# Substitutions in a nanobody against a Roadblock/LAMTOR2 domain protein

A phenylalanine at the end of a β-strand, followed by a glycine and a histidine, marks the site considered here. It belongs to the target, a Roadblock/LAMTOR2 domain-containing protein from Gammaproteobacteria. The binder was a nanobody of 119 residues. Every structure and every verdict on binding was computed, not measured.

Target sequence: MQLDDLKQKILTIANKEYPGVALIEFEDNKIVSLSEYDIEDVIKALTELQDNAFLINAIRIGTDQTVSFGHLEITAKGRSFLK

Starting nanobody: QVQLQESGGGLVQPGGSLRLSCAASGFTSSILDEYWVRQAPEKGLEWVSHINLDDGSTYYKDSVKGRFTVSRDNAKNTLYLQMNSLKPEDAAQYYCATHAGSYISKLYRGQGTQVTVSS

The predicted pose of the binder on its target:
């Protein structure tokens, strides 16, 4: 997986709290800690990071397209890939 | 409508203890995690602890591990935070939080309860 700026920022935020978690706060159609990015880009990035096991417990997308956020929990894989 | 009500804060000396409570109403049974978060003046919201409602697993920020205990009374729909060996750096407004919403989930929290640690 290639890490663009958004994905690297997400992993950096999560890694700051390791072994704990960072909060995901959705307000005003943005994630507060990632407010310079469109929400659709953040959703896609979280999904890809989680699908590749760099994060866990971050996001669920229901069959009805509802989006449920959890928290940013970086894995050992995510930490080793972070530059 | 999700409603959360924190209580149990107060003024305590360093080394003291407090037990916070969070009564929840309007929740569905599908909520997976409940969090304790805190906010000190001029700081952002900080994760402290959470509990996974499916398996009961508990998680703590390193700086509170061994001093704080999160627990839940499912019959009362109430989340607790037992805080022991309190330090000045623990002083903050404490909130319970959970994600809710119909299209894109939002982190809901109550009005909070103040914890002050000073002599």
């Amino acid at each position: 997986m290639q890490l663009d700026d958004l994905k690297q920022k997400i992993l950096t935020i999560a890694n700051k709290e390791y072994p704990g978690v960072a909060l995901i706060e959705f307000e005003d159609n943005k994630i507060v800690s990632l407010s310079e990015y469109d929400i659709e880009d953040v959703i896609k990035a979280l999904t890809e990071l989680q699908d590749n096991a760099f994060l866990i417990n971050a996001i669920r997308i229901g069959t009805d397209q509802t989006v449920s956020f959890g928290h940013l929990e970086i894995t050992a894989k995510g930490r080793s890939f972070l530059k | 409508q999700v409603q959360l009500q924190e209580s149990g804060g107060g003024l305590v000396q360093p080394g003291g203890s407090l037990r916070l409570s969070c009564a929840a109403s309007g929740f569905t049974s599908s909520i997976l995690d409940e969090y304790w978060v805190r906010q000190a003046p001029e700081k952002g919201l900080e994760w402290v602890s959470h509990i996974n409602l499916d398996d009961g697993s508990t998680y703590y920020k390193d700086s509170v591990k061994g001093r704080f205990t999160v627990s839940r009374d499912n019959a009362k729909n109430t989340l607790y935070l037992q805080m022991n060996s309190l330090k000045p750096e623990d002083a903050a407004q404490y909130y319970c939080a959970t994600h809710a919403g119909s299209y894109i989930s939002k982190l809901y929290r109550g009005q909070g309860t103040q914890v002050t640690v000073s002599s």

Residues are numbered sequentially along each chain, not by an antibody scheme. In the starting model, the nanobody's third complementarity-determining region (CDR3) ran along the target strand carrying Val67 and Phe69. Residues from CDR1, CDR2 and the framework covered target Val21, Leu23 and His71. Each round was made from, and compared with, the reference, meaning the best design up to that point.

## Round 1: p.His99Leu

Leucine replaced CDR3 His99, which lay against target Phe69 and Gly70 and hydrogen-bonded to the backbone of both and of Ile24. The variant ranked far lower and gave no reliable model of the complex. Leucine's side chain cannot form hydrogen bonds, so those backbone groups probably lost their partner.

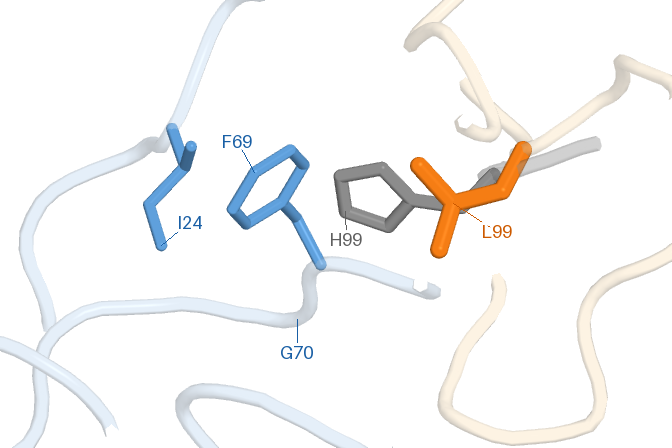
The p.His99Leu substitution, with the old side chain in gray, the new one in orange, and target Ile24, Phe69 and Gly70 in blue. The close-ups each come from a single predicted structure, whose polar contacts are dashed; the description keeps to bonds found in a majority of the models.

## Round 2: p.Leu107Ile

Leu107 in CDR3, which only grazed target Leu23, Ile24 and Glu25, became its isomer isoleucine. Predicted binding was sharply reduced, and the nanobody could not be placed with confidence. Such light contacts do not explain the loss, although branching nearer the backbone may have disturbed the loop.

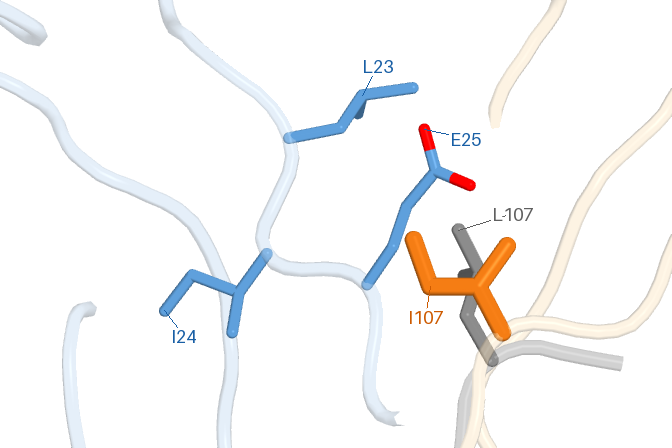
The p.Leu107Ile substitution beside target Leu23, Ile24 and Glu25.

## Round 3: p.His50Thr

Threonine took the place of CDR2 His50, whose ring rested on target Val21 and His71. The modelled interaction became much weaker, with no dependable binding geometry. Threonine was probably too short to reach both residues.

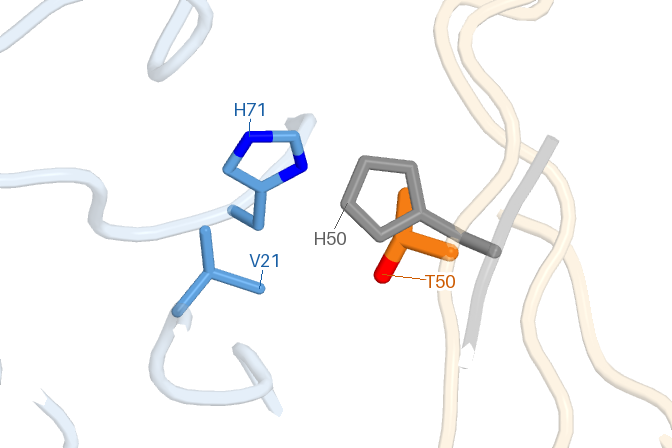
The p.His50Thr substitution with target Val21 and His71.

## Round 4: p.His99Glu

Binder His99, the partner of the target backbone at Ile24, Phe69 and Gly70, was changed to glutamate. This was expected to hurt binding badly, and no trustworthy complex emerged. Glutamate is polar but normally cannot donate a hydrogen bond. Together with round 1, this suggested a need for histidine's donor ability, its flat shape or both.

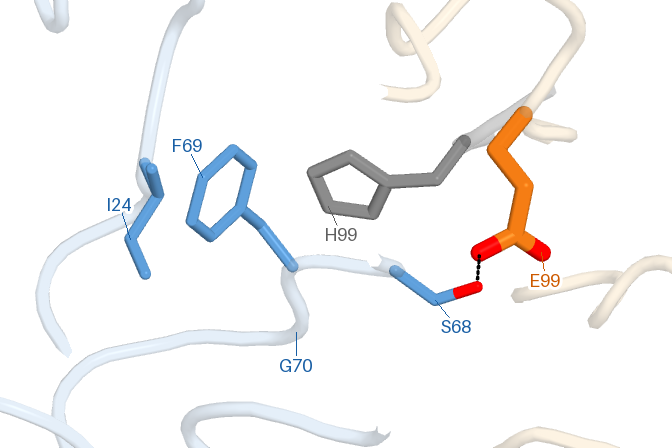
The p.His99Glu substitution near target Ile24, Ser68, Phe69 and Gly70.

## Round 5: p.Lys106Leu

CDR3 Lys106, in faint contact with target Phe26, was exchanged for leucine. The variant ranked lower, and its placement was uncertain. That contact offered little explanation, though the lost positive charge may have mattered near the target's acidic residues.

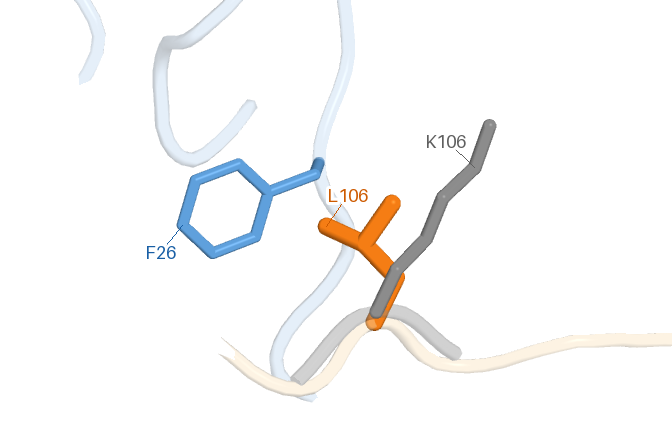
The p.Lys106Leu substitution next to target Phe26.

## Round 6: p.Ile104Thr

Threonine was substituted for CDR3 Ile104, which nestled among target Phe26, Val67 and Phe69. The change was predicted to weaken binding greatly and left no credible arrangement to inspect. Both residues are β-branched, but threonine is smaller and carries a hydroxyl, probably a poor match for this hydrophobic patch.

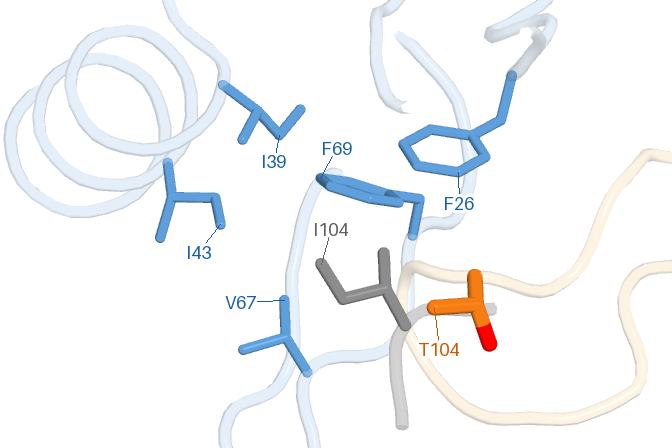
The p.Ile104Thr substitution among target Phe26, Ile39, Ile43, Val67 and Phe69.

## Round 7: p.Tyr35Thr

CDR1 Tyr35 leaned on target Leu23 and His71 and hydrogen-bonded to the latter. With threonine in its place, the design ranked far below the reference, which was still the starting nanobody. The new contacts could not be established, but threonine presumably kept its hydroxyl too near the backbone and lacked the ring's packing surface.

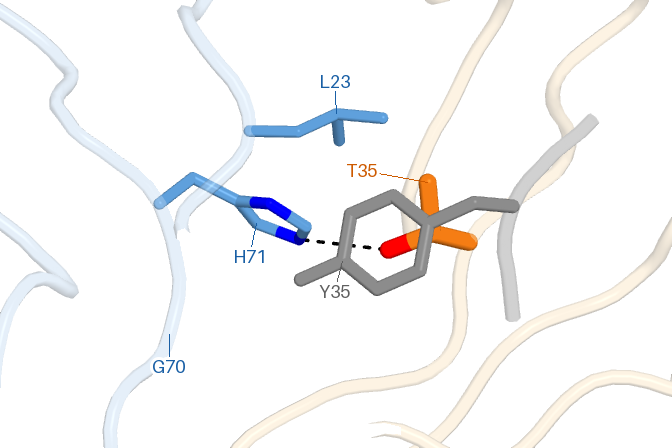
The p.Tyr35Thr substitution with target Leu23, Gly70 and His71.

## Round 8: p.Leu32Trp

Leu32 in CDR1, which touched target Arg60, was enlarged to tryptophan. Predicted binding was essentially unchanged, and the substitution was not kept. The indole spread over target Asn57, Arg60, Ser68, Phe69 and Gly70, with a hydrogen bond to the Phe69 backbone. Binder Tyr35 gained a hydrogen bond to the backbone of target Gly70, and binder Asp54 a salt bridge to target Arg60. Why these additions brought no advantage was unclear.

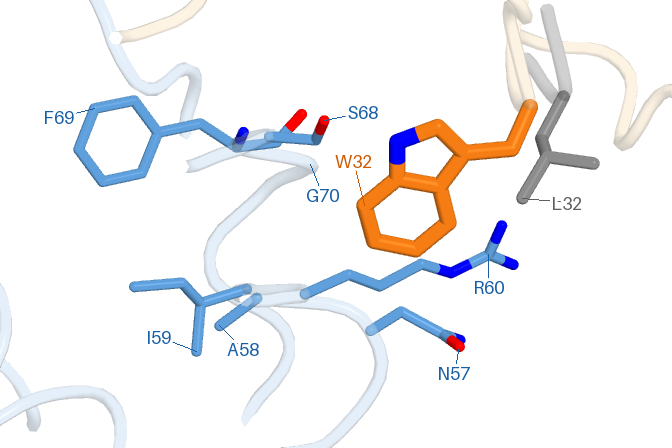
The p.Leu32Trp substitution beside target Asn57 to Arg60 and Ser68 to Gly70.

## Round 9: p.Ser102Gly

Glycine replaced CDR3 Ser102, which only brushed target Thr66. Predicted binding improved, and the variant became the reference. Gly102 made no lasting contact with the target, but its neighbour Tyr103 now lay against target Thr66. Glycine permits backbone angles that other residues disfavor, which may have let the loop settle along the strand.

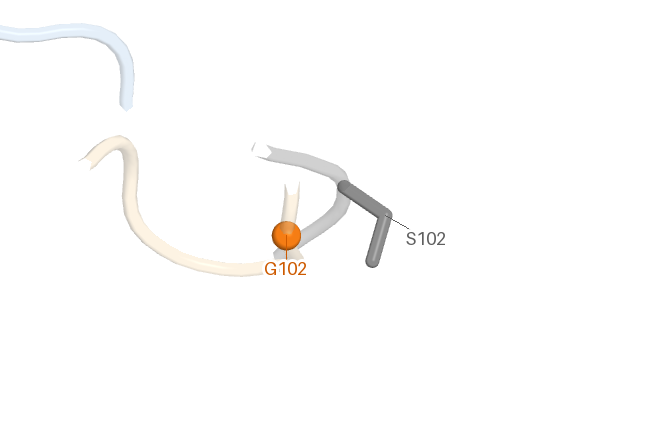
The p.Ser102Gly substitution, with no target residue near enough to draw.

## Round 10: p.Ile31Leu/p.Ser105Leu

Two binder residues became leucine. CDR1 Ile31 had scarcely reached target Arg60, whereas CDR3 Ser105 had paired backbone to backbone with target Val67 and hydrogen-bonded to the Phe69 backbone. The double variant ranked far lower and could not be positioned reliably. Crowding at position 105 was a plausible cause, but this round could not separate the two substitutions.

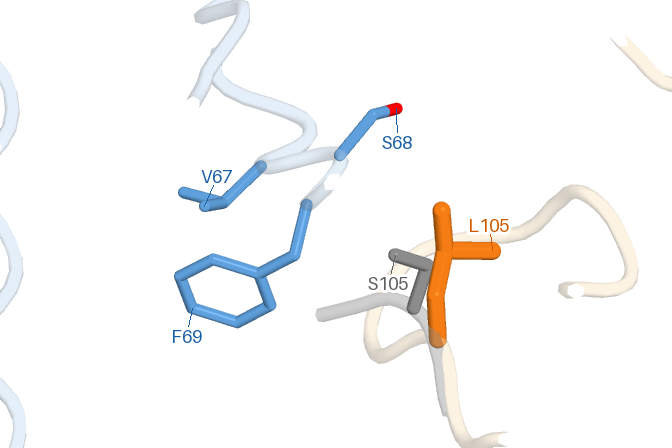
The p.Ser105Leu substitution against target Val67, Ser68 and Phe69.

## Round 11: p.His50Thr

Binder His50, still against target Val21 and His71, was changed to threonine in the Gly102 background. Predicted binding fell steeply, again without a convincing complex. The altered CDR3 apparently could not compensate for losing this ring.

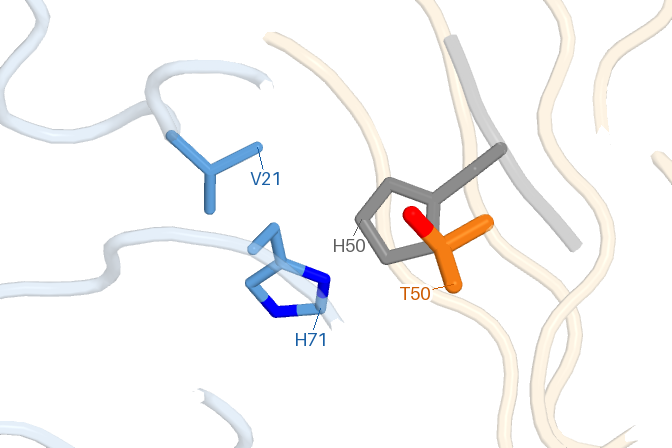
The p.His50Thr substitution beside target Val21 and His71.

## Round 12: p.Tyr35Gln

Glutamine replaced binder Tyr35, the ring contacting target Leu23 and His71. The modelled interaction grew far weaker, and its geometry was uncertain. Glutamine and threonine can both form hydrogen bonds, so their shared result pointed to the value of tyrosine's aromatic surface and reach.

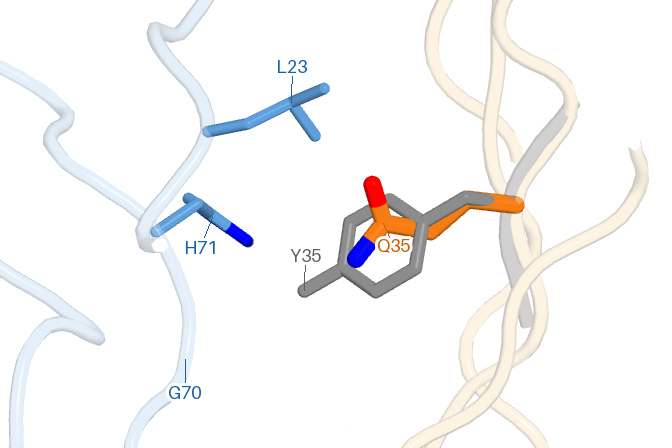
The p.Tyr35Gln variant laid onto the earlier design's pose, with target Leu23, Gly70 and His71.

## Round 13: p.Tyr103Arg

CDR3 Tyr103 was changed to arginine. The tyrosine had covered target Gln65 and Thr66, hydrogen-bonded to the Gln65 backbone and paired its main chain with that of Val67. The variant ranked higher and became the reference, carrying Gly102 and Arg103. Arginine kept the main-chain bond and traded the other contacts for a salt bridge with Glu40, on a target helix. Its long, positively charged side chain probably accounted for the gain.

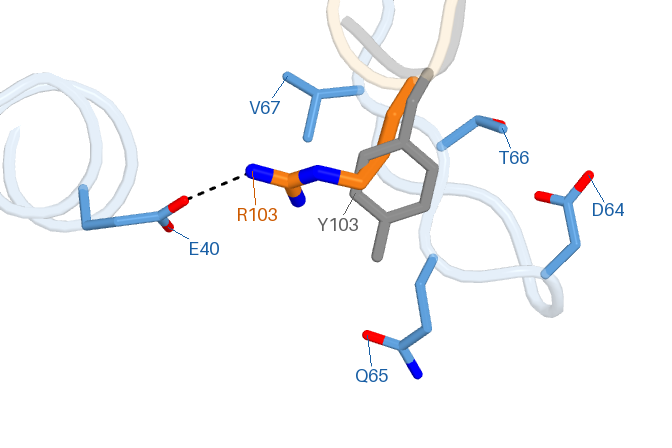
The p.Tyr103Arg substitution with target Glu40 and Asp64 to Val67.

## Round 14: p.Ser105Leu

Binder Ser105, bonded to the target backbone at Val67 and Phe69, became leucine, this time alone. The substitution was predicted to weaken binding severely, and no secure model resulted. It was thus sufficient for a large loss without p.Ile31Leu, probably because leucine added bulk and removed a hydroxyl where the backbones ran close.

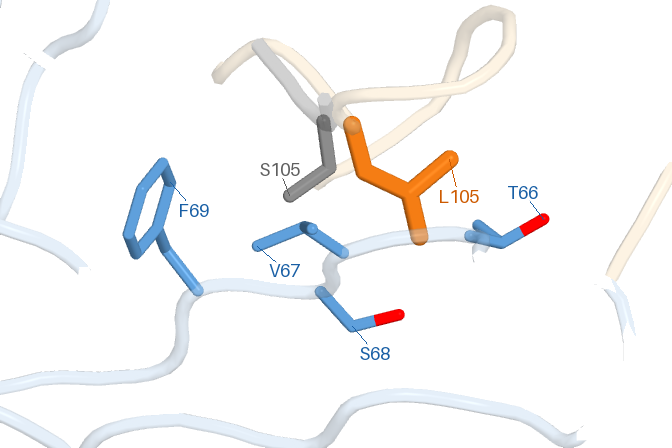
The p.Ser105Leu substitution along target Thr66 to Phe69.

## Round 15: p.Lys106Leu

Leucine replaced binder Lys106, which in this reference formed a salt bridge with target Glu27. Predicted binding was greatly reduced. Leu106 rested on target Phe26, while binder Asp33 and Ser105 gained contacts with target His71 and Ser68, respectively. However, the salt bridge vanished, binder His99 lost its bond to target Ile24, and framework contacts with target Pro19 and Leu23 were lost. As in round 5, a hydrophobic side chain seemed a poor exchange for the charged one.

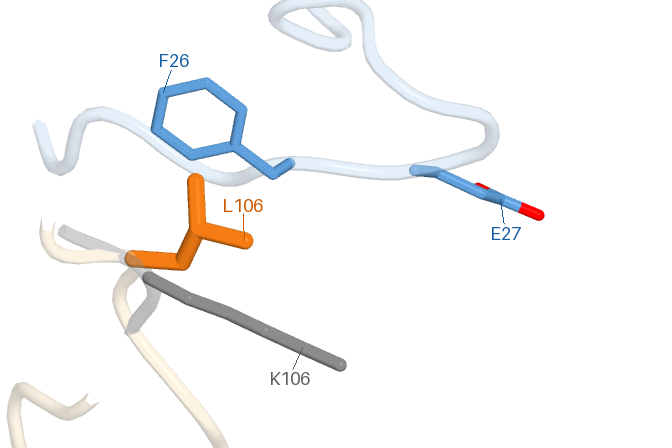
The p.Lys106Leu substitution near target Phe26 and Glu27.

## Round 16: p.Leu32Trp/p.Asp33Phe

In CDR1, tryptophan replaced Leu32, which lay on target Arg60, and phenylalanine replaced Asp33, which hardly met target His71. The modelled interaction became stronger, and both substitutions entered the reference. Trp32 covered target Asn57 to Arg60, Phe69 and Gly70, while Phe33 met target Asn57, Gly70 and His71. Binder Asp54 gained a salt bridge to target Arg60, although binder His99 lost its hydrogen bond to target Gly70.

The two rings may have formed a continuous cover over that glycine, whose lack of a side chain allows close approach. Trp32 alone had been neutral in an earlier background, but Phe33 was never tested alone, so the gain could only be assigned to the pair.

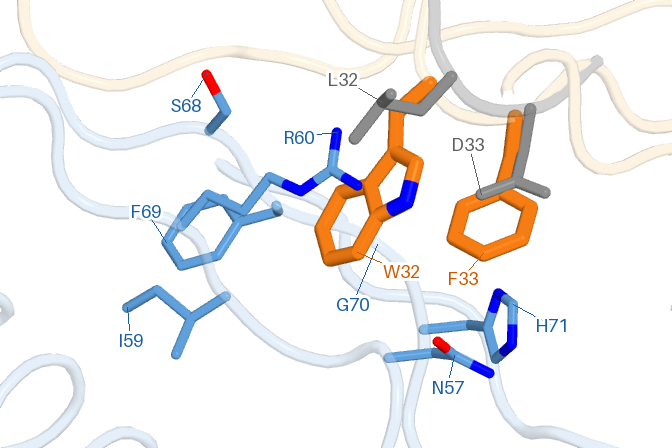
The p.Leu32Trp/p.Asp33Phe substitutions with target Asn57, Ile59, Arg60 and Ser68 to His71.

## Round 17: p.Ser105Ile

Isoleucine replaced binder Ser105, which hydrogen-bonded to the target backbone at Val67 and Phe69. The variant ranked lower and was set aside. Ile105 touched target Phe26 and Phe69 but made none of those bonds. Binder Arg103 lost its links to target Glu40 and Val67, and binder Ile104 left target Phe26, which binder His99 now touched. The larger side chain probably pushed CDR3 away from its strand pairing.

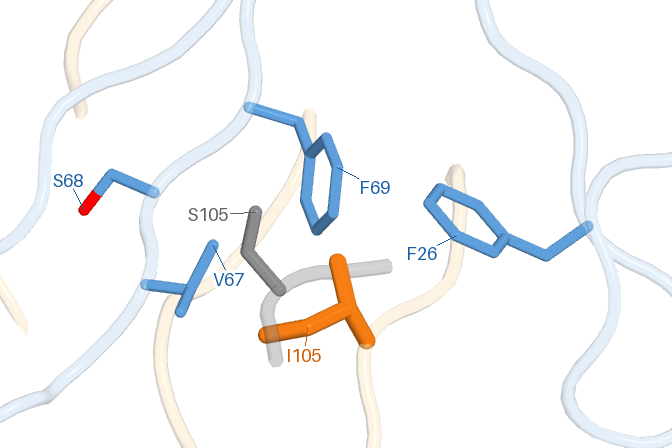
The p.Ser105Ile substitution beside target Phe26, Val67, Ser68 and Phe69.

## The resulting design and the target's preferences

The best design was that of round 16, p.Leu32Trp/p.Asp33Phe/p.Ser102Gly/p.Tyr103Arg. It ranked far higher than the starting nanobody, and its interface was predicted with confidence.

Final sequence: QVQLQESGGGLVQPGGSLRLSCAASGFTSSIWFEYWVRQAPEKGLEWVSHINLDDGSTYYKDSVKGRFTVSRDNAKNTLYLQMNSLKPEDAAQYYCATHAGGRISKLYRGQGTQVTVSS

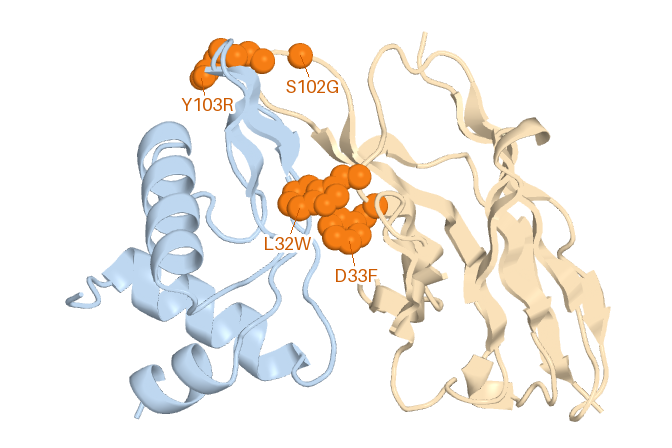
The whole final complex, with the target in pale blue, the binder in pale orange and the side chains that differ from the start as orange spheres.

The predictions favored a CDR3 paired with the target strand at Val67. On the binder, this meant histidine at 99 and a small serine at 105 to bond with the target backbone, and hydrophobic isoleucine at 104 for the patch around target Phe26 and Phe69. Glycine was preferred at 102, and positive side chains at 103 and 106, near target Glu40 and Glu27, although the Lys106 salt bridge was absent from the final model.

Elsewhere, the predictions favored rings: binder Tyr35 and His50 around target His71, and Trp32 with Phe33 over target Asn57 and Gly70. Framework Val37, Leu45 and Trp47 covered the target loop from Gly20 to Leu23 but were never varied.

The changes expected to hurt were removing the rings at binder positions 35, 50 or 99, putting a smaller polar residue at 104, adding hydrophobic bulk at 105, exchanging Lys106 for leucine, and even swapping Leu107 for isoleucine. In these models, new hydrophobic contacts did not make up for losing the strand pairing or a salt bridge.